# A nanobody against a DUF3791 domain-containing protein

The target is a DUF3791 domain-containing protein from Eggerthellaceae, possibly one domain of it: MSEIERRKIDFSVFLLHRLSDRFERPAAHLYRELEPAKVFEGYVIPYYDVLHTLGEEYLVEDVIAYARNRGVML

The starting binder is a 124-residue nanobody (VHH): QVQLVESGGGSVQAGGSLRLSCAASGSTISDYYMAWFRQAPGKGREGVAVIYKEPYYLDAVKGRFTISQDNAKNTLYLQMNSLKPEDTAMYYCAAARKSRKHIGLFIDDSYDYWGQGTQVTVSS

Backbone model:
């Protein structure tokens, strides 16, 4: 596994726990809601270069907006 | 309200280059976040590049595509180099007002104004 792939995975895990804290829902439950909509594989990973440079609050709101656009009930 | 018209699409061989233009009218593009989106057959629309505080890119096109803006000509550009068959898609110019507090930079529903698209076809 390459260094950049590891950083993308670590970023995805970080973001999942921020969402878990924001919604006060277990990370595992949120992942099951987000995975069918490809939130990580279809958005967080392909746009890593820009998303990881954003401020945390902007990042969290941006990912929530993406998930809701994909039909996830958050 | 801004109107957007794309041009510059066409057919090229893999490894080739194209430059897309998006001519804007009715408003000054400096008041908007400007972006390029693309949609391949049977797929959802995906963000390709956006000018926010600086240019941002889909990882798959970074280093090959360059978004730029000429405010004097009220025109947005996308320079596409080292084109690949997977870049084949309808390319759309999109705009969202900068007065919005938050936009999803690569989320199509955040953009209120769209061109009709220009087709890019890359053959191997």
């Amino acid at each position: 596994m390459s260094e950049i792939e590891r950083r993308k995975i670590d970023f995805s895990v970080f973001l999942l726990h921020r969402l878990s804290d924001r919604f006060e829902r277990p990370a595992a439950h949120l992942y099951r809601e987000l995975e069918p909509a490809k939130v990580f594989e279809g958005y967080v990973i392909p746009y890593y270069d820009v998303l990881h440079t954003l401020g945390e609050e902007y990042l969290v709101e941006d990912v929530i907006a993406y998930a809701r656009n994909r039909g996830v009930m958050l | 309200q801004v109107q957007l018209v794309e041009s510059g699409g066409g057919s090229v061989q893999a490894g080739g280059s194209l430059r897309l233009s998006c001519a804007a009218s009715g408003s000054t593009i400096s008041d908007y976040y400007m972006a390029w989106f693309r949609q391949a057959p049977g797929k959802g629309r995906e963000g390709v590049a956006v000018i926010y505080k600086e240019p941002y890119y889909l990882d798959a096109v970074k280093g090959r595509f360059t978004i730029s803006q000429d405010n004097a000509k009220n025109t947005l550009y996308l320079q596409m180099n080292s084109l690949k068959p997977e870049d084949t898609a309808m390319y759309y110019c999109a705009a969202a007002r900068k007065s919005r507090k938050h936009i999803g930079l690569f989320i199509d529903d955040s953009y209120d104004y769209w061109g009709q698209g220009t087709q890019v076809t890359v053959s191997s």

Residues are numbered sequentially along each chain, without an antibody numbering scheme. All structures and binding effects described here are inferred by computation, and none has been observed experimentally.

The site combines helical surface with a loop carrying target P46 and Y47. It offers tyrosine rings, small nonpolar side chains and several acidic groups. In the starting model, the binder's CDR2 rests Y56 on target V50 and L58 on target P46 and Y47. Binder D59 forms a salt bridge with target K8, and the binder's framework residue K62 forms another with target D49. From CDR3, F106 lies against target Y47 and V50, while I107 meets target Y43, A65, Y66 and N69.

Each variant carries one or more substitutions in the binder and is compared with the incumbent, the best design up to that point.

## The surface around target Y47 and V50

The first variant combines L58->N, F106->L and I107->Y, and it ranks worse than the starting design. All three original side chains make nonpolar contacts with the target. The substitutions make the first polar, strip the ring from the second and enlarge the third. No reliable binding pose emerges, and the loss cannot be assigned to any one of them.

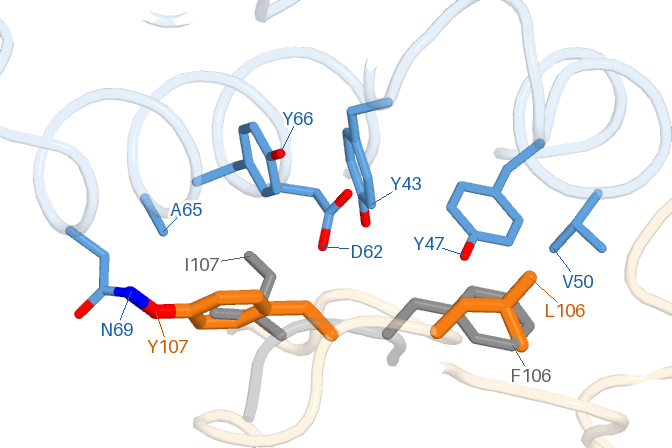
Binder I107->Y and F106->L beside target Y43, Y47, V50, A65, Y66 and N69, with old side chains in gray, new ones in orange and target residues in blue. In every panel, a dashed line is a polar contact in that particular model; some don't hold up in repeat predictions, and the text doesn't count them.

F106->W, on its own, scores below the incumbent. The phenyl ring it replaces sits against target Y47 and V50, whereas the tryptophan variant cannot be placed with confidence. Tryptophan is still aromatic, so the likely difficulty is the size or shape of its double ring.

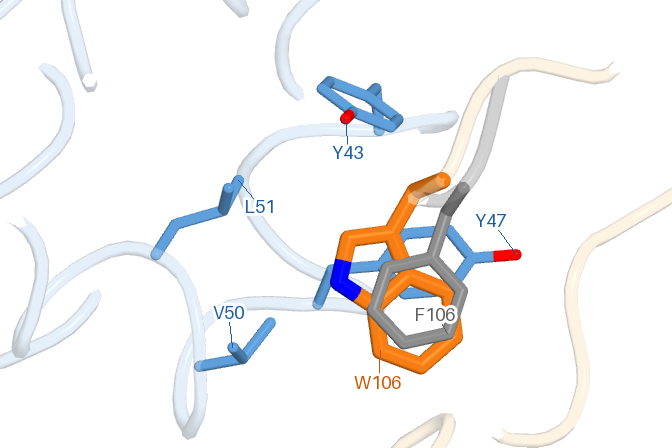
Binder F106->W, laid onto the earlier design's pose, near target Y43, Y47, V50 and L51.

With Y56->H in CDR2, the ranking is essentially unchanged and the incumbent stays. Histidine rests on target V50 just as tyrosine does. This contact appears to accept a smaller, more polar ring, but gains nothing from it.

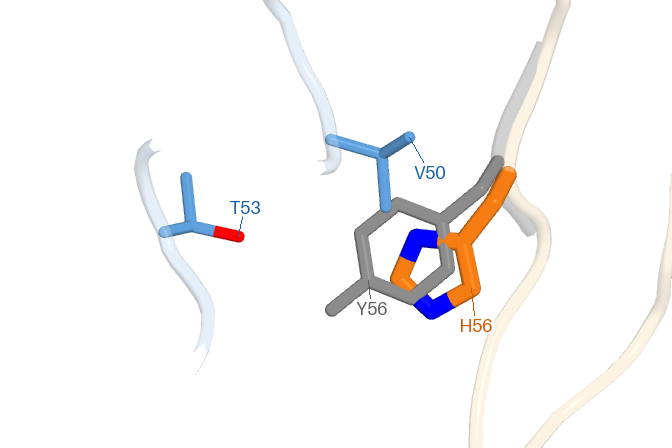
Binder Y56->H next to target V50 and T53.

The F106->V variant ranks worse. Valine is hydrophobic, but it is short and branched close to the backbone, so it probably cannot span target Y47 and V50 as phenylalanine does. The model gives no dependable pose for it. Both a larger and a smaller side chain have now fallen short at this position.

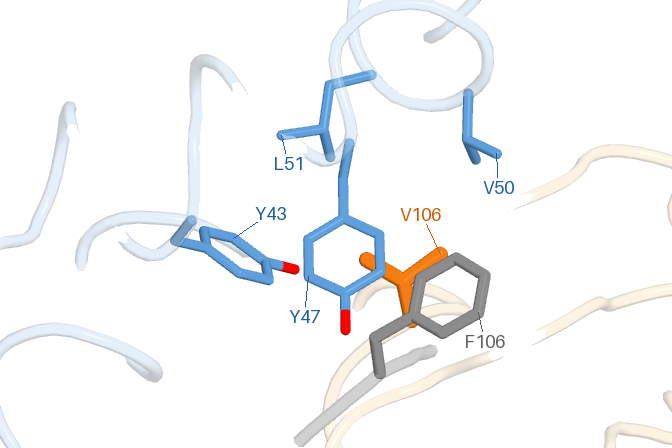
Binder F106->V with target Y43, Y47, V50 and L51.

## CDR3 beside target Y43 and N69

I107->V scores far above the starting design and becomes the incumbent. Valine has one carbon fewer than isoleucine, yet it touches the same target residues: Y43, A65, Y66 and N69. The differences appear elsewhere. Binder Y52 now meets target Y58, binder L105 meets target L54, and binder D59 gains a hydrogen bond to the backbone of target Y48, while binder D109 loses its hydrogen bond to target N69. A plausible reading is that the smaller side chain lets the nanobody settle more closely across the site.

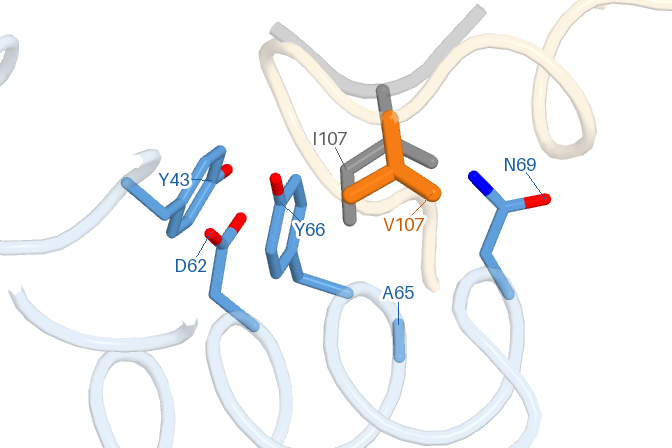
Binder I107->V among target Y43, D62, A65, Y66 and N69.

At the same position, V107->F ranks far worse than the new incumbent. Valine's contacts with target Y43, A65, Y66 and N69 give way to a model with no trustworthy pose. If this space is already snug for isoleucine, a rigid phenyl ring would be expected to crowd it.

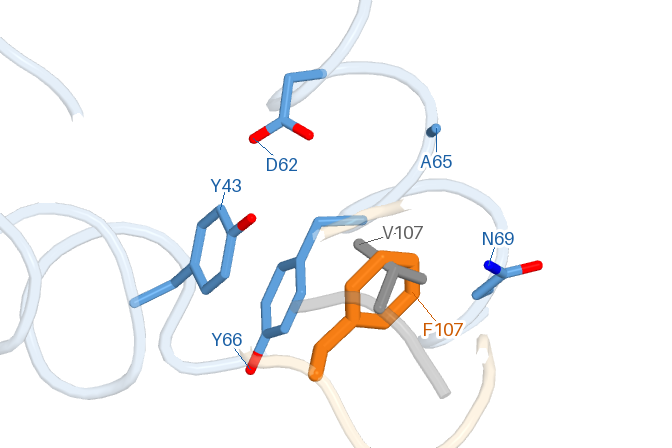
Binder V107->F with target Y43, D62, A65, Y66 and N69.

F106->A falls far below the incumbent. In the current model, binder F106 contacts target Y43 as well as Y47 and V50, and its backbone forms a hydrogen bond to that same Y43. Alanine keeps the backbone groups but offers only a methyl, and its placement is uncertain. The ring itself seems necessary to hold this part of CDR3 on the target.

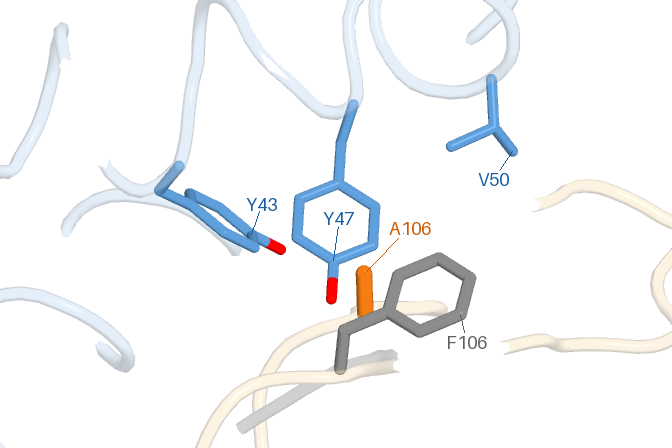
Binder F106->A near target Y43, Y47 and V50.

The D109->N variant ranks better and takes over as incumbent, retaining V107. The aspartate touches target N69 without a hydrogen bond, whereas asparagine keeps the contact and adds the bond. The two side chains are similar in size, but an amide can both donate and accept hydrogen bonds. Removing a negative charge may also help near a target surface rich in acidic residues.

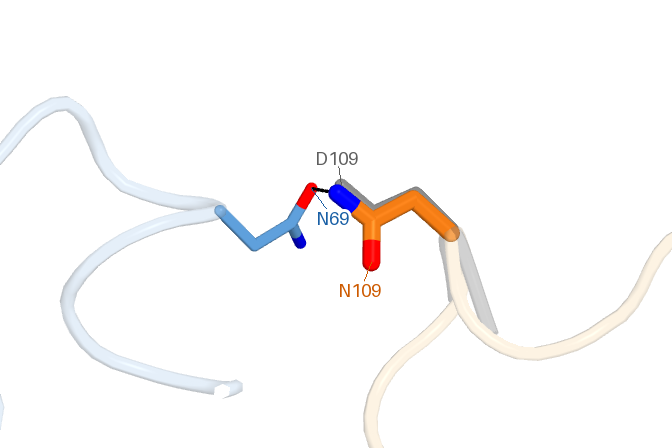
Binder D109->N beside target N69.

## The flank at target Y58 and the neighboring loop positions

Together, Y57->R, I103->P and D108->E score far below the incumbent. Binder position 57 only grazes the target with either side chain, and proline at 103 preserves the backbone hydrogen bond to target Y58. The longer glutamate at 108, however, makes no lasting contact, where aspartate bonds to target N69. Binder H102 also loses contact with target D62, and binder F106 loses its backbone bond to target Y43. These losses suggest a displaced CDR3, though no single substitution can be blamed.

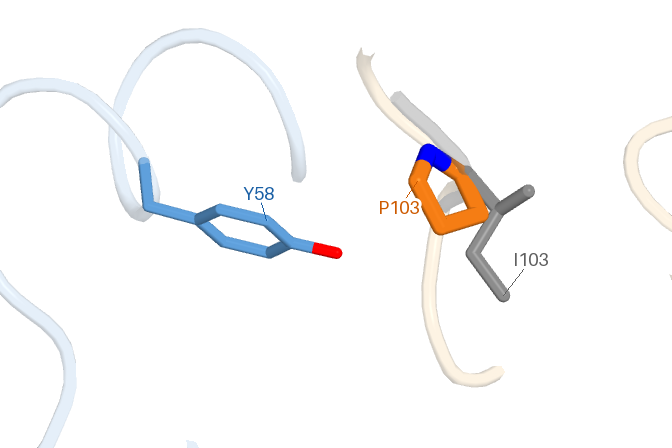
Binder I103->P next to target Y58.

Y52->S alone ranks far worse. The binder's tyrosine lies against target Y58, a contact that appeared with V107, and the serine variant has no convincing pose. Serine is probably too short to reach across. The lost ring may also help support the binder's own loops.

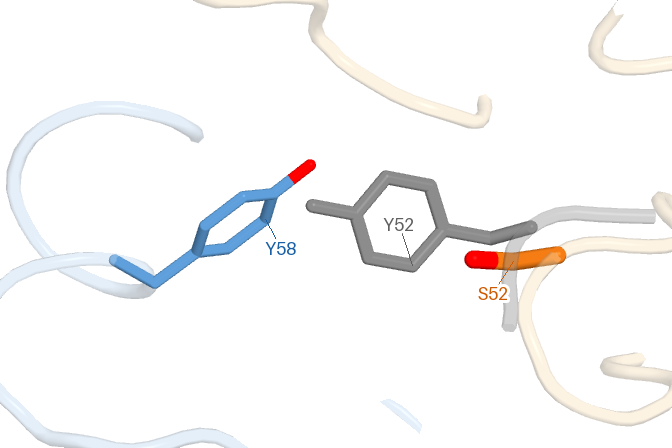
Binder Y52->S near target Y58.

A variant carrying Y57->F, H102->Y and V107->F scores far below the incumbent, and its binding mode is unresolved. Binder Y57 is marginal to the interface here, but binder H102 touches target Y58, E61 and D62 and hydrogen-bonds to the backbone of the last. Since V107->F already ranks far worse by itself, the result says little about the other two substitutions.

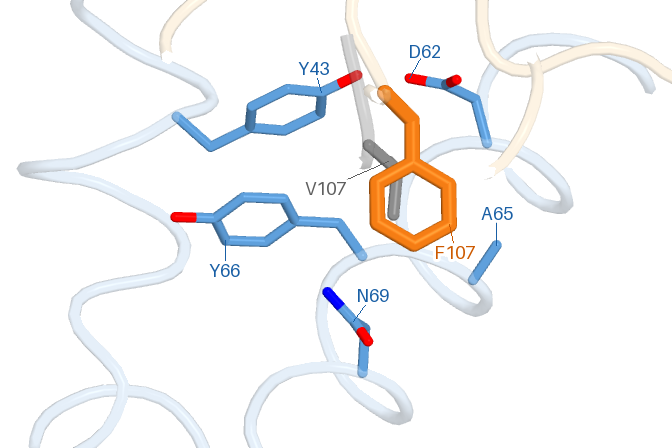
Binder V107->F with target Y43, D62, A65, Y66 and N69.

Combining Y52->F, L58->W and F106->L also ranks far worse. The substitutions remove a hydroxyl from the ring facing target Y58, add bulk against target P46 and Y47, and replace the ring lying on target Y43, Y47 and V50. Every new side chain is hydrophobic, yet no pose is predicted with confidence. Nonpolar character alone appears insufficient, although the individual effects cannot be separated.

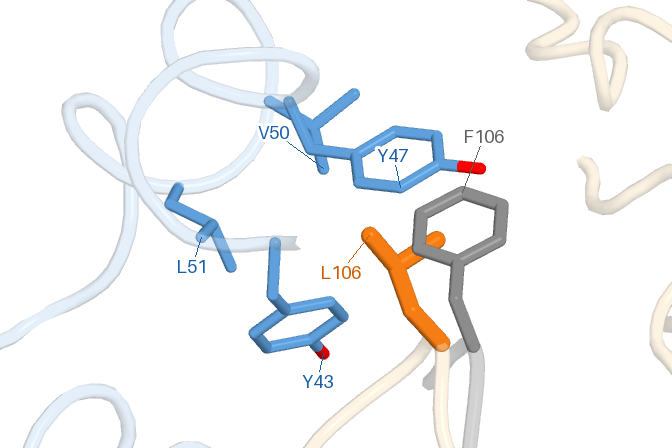
Binder F106->L among target Y43, Y47, V50 and L51.

S110->A scores level with the incumbent and is not carried forward. Neither serine nor alanine has a persistent target contact. Nearby, binder H102 trades its packing against target Y58, E61 and D62 for a backbone hydrogen bond to target Y58. Binder I103 gains contact with target E61, and binder G104 a backbone bond to target D62. This stretch of CDR3 seems able to adopt alternative arrangements of similar merit.

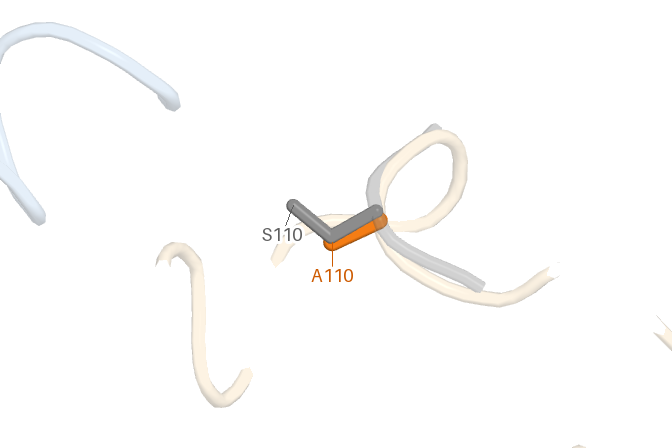
Binder S110->A, with no target residue close enough to be drawn.

## CDR2 and CDR3 across the site

L58->V ranks far worse than the incumbent. Valine still touches target P46 and Y47, as leucine does, so the local contacts do not explain the drop. The visible loss is the backbone hydrogen bond from binder F106 to target Y43. Branching next to the backbone may alter how CDR2 sits and shift the rest of the binder, but this is conjecture.

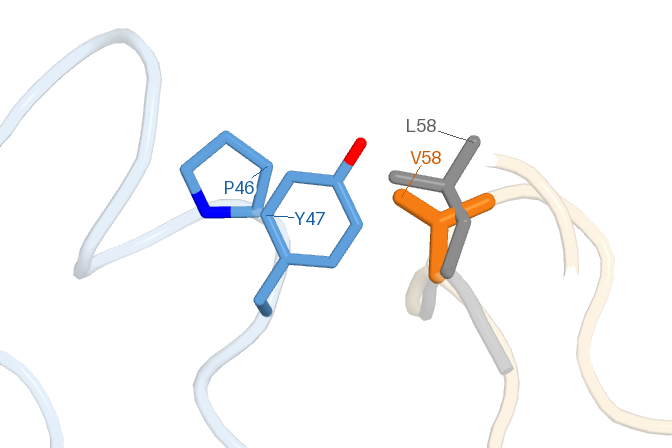
Binder L58->V against target P46 and Y47.

With V107->Y, the design scores far below the incumbent. No credible pose replaces the one in which valine nestles among target Y43, A65, Y66 and N69. Tyrosine thus behaves like phenylalanine, consistent with too little room for a ring whether or not it bears a hydroxyl.

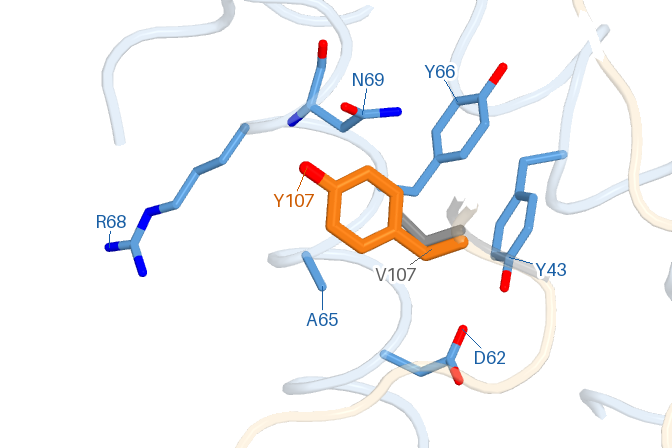
Binder V107->Y, laid onto the earlier design's pose, near target Y43, D62, A65, Y66, R68 and N69.

The combination of E54->G, L58->A and L105->V ranks better and becomes the incumbent. Binder position 54 has no stable target contact before or after, though glycine removes a negative charge and adds flexibility. Alanine at 58 keeps contact with target Y47 but gives up target P46. Valine at 105 moves from target L54 and Y58 to target V50, retaining the backbone hydrogen bond to target D62.

Around them, binder Y52 shifts from target Y58 to L54, and binder Y56 gains target D49 and T53. Binder D59 loses its contact with target Y47 and its bond to the backbone of target Y48. The smaller side chains may allow a better overall fit, but the credit belongs to the set. The L58->V result warns that shrinking a residue is not enough in itself.

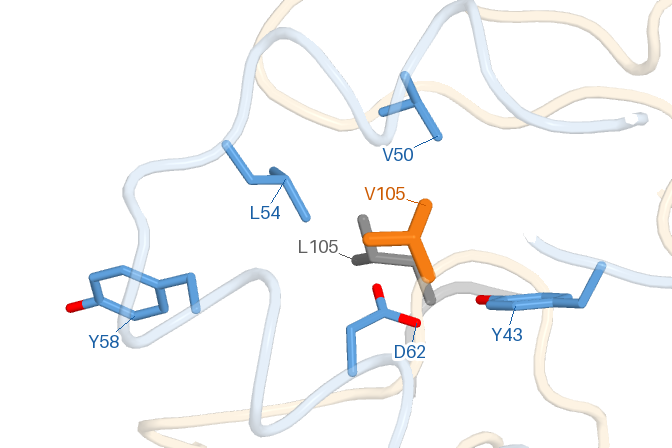
Binder L105->V with target Y43, V50, L54, Y58 and D62.

## What the target asks of a binder

The best design overall carries E54->G, L58->A, L105->V, I107->V and D109->N. It ranks far better than the start, and its interface is predicted with confidence.

Its sequence is: QVQLVESGGGSVQAGGSLRLSCAASGSTISDYYMAWFRQAPGKGREGVAVIYKGPYYADAVKGRFTISQDNAKNTLYLQMNSLKPEDTAMYYCAAARKSRKHIGVFVDNSYDYWGQGTQVTVSS

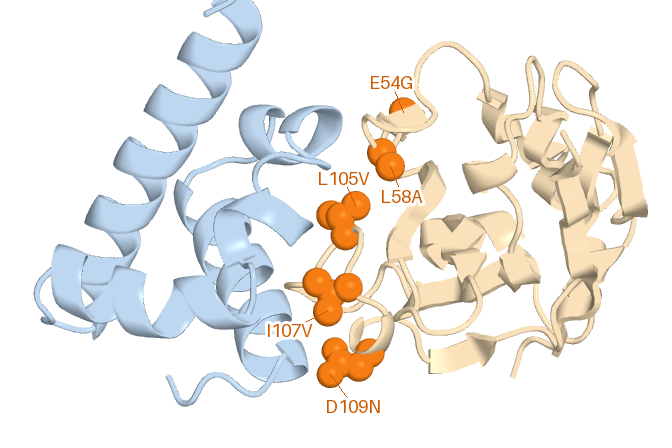
The final complex, with the target in pale blue, the binder in pale orange and the side chains that differ from the start as orange spheres.

The predictions favor two adjacent CDR3 side chains of distinct shape. Binder position 106 prefers phenylalanine against target Y43, Y47 and V50, over tryptophan, valine or alanine. Position 107 prefers compact valine among target Y43, A65, Y66 and N69, over isoleucine and especially over aromatic rings. Beside them, a neutral amide at binder 109 is favored for hydrogen bonding to target N69, which binder D108 also engages.

In CDR2, the models favor keeping tyrosine at binder 52, while position 56 accepts tyrosine or histidine over target V50. Alanine at binder 58 is supported only together with G54 and V105. The salt bridges from binder D59 to target K8 and from binder K62 to target D49 are present in both the starting and final models, though neither is tested by substitution. The changes that the predictions most clearly advise against are replacing binder F106, putting a ring at 107, cutting Y52 down to serine and placing valine at 58.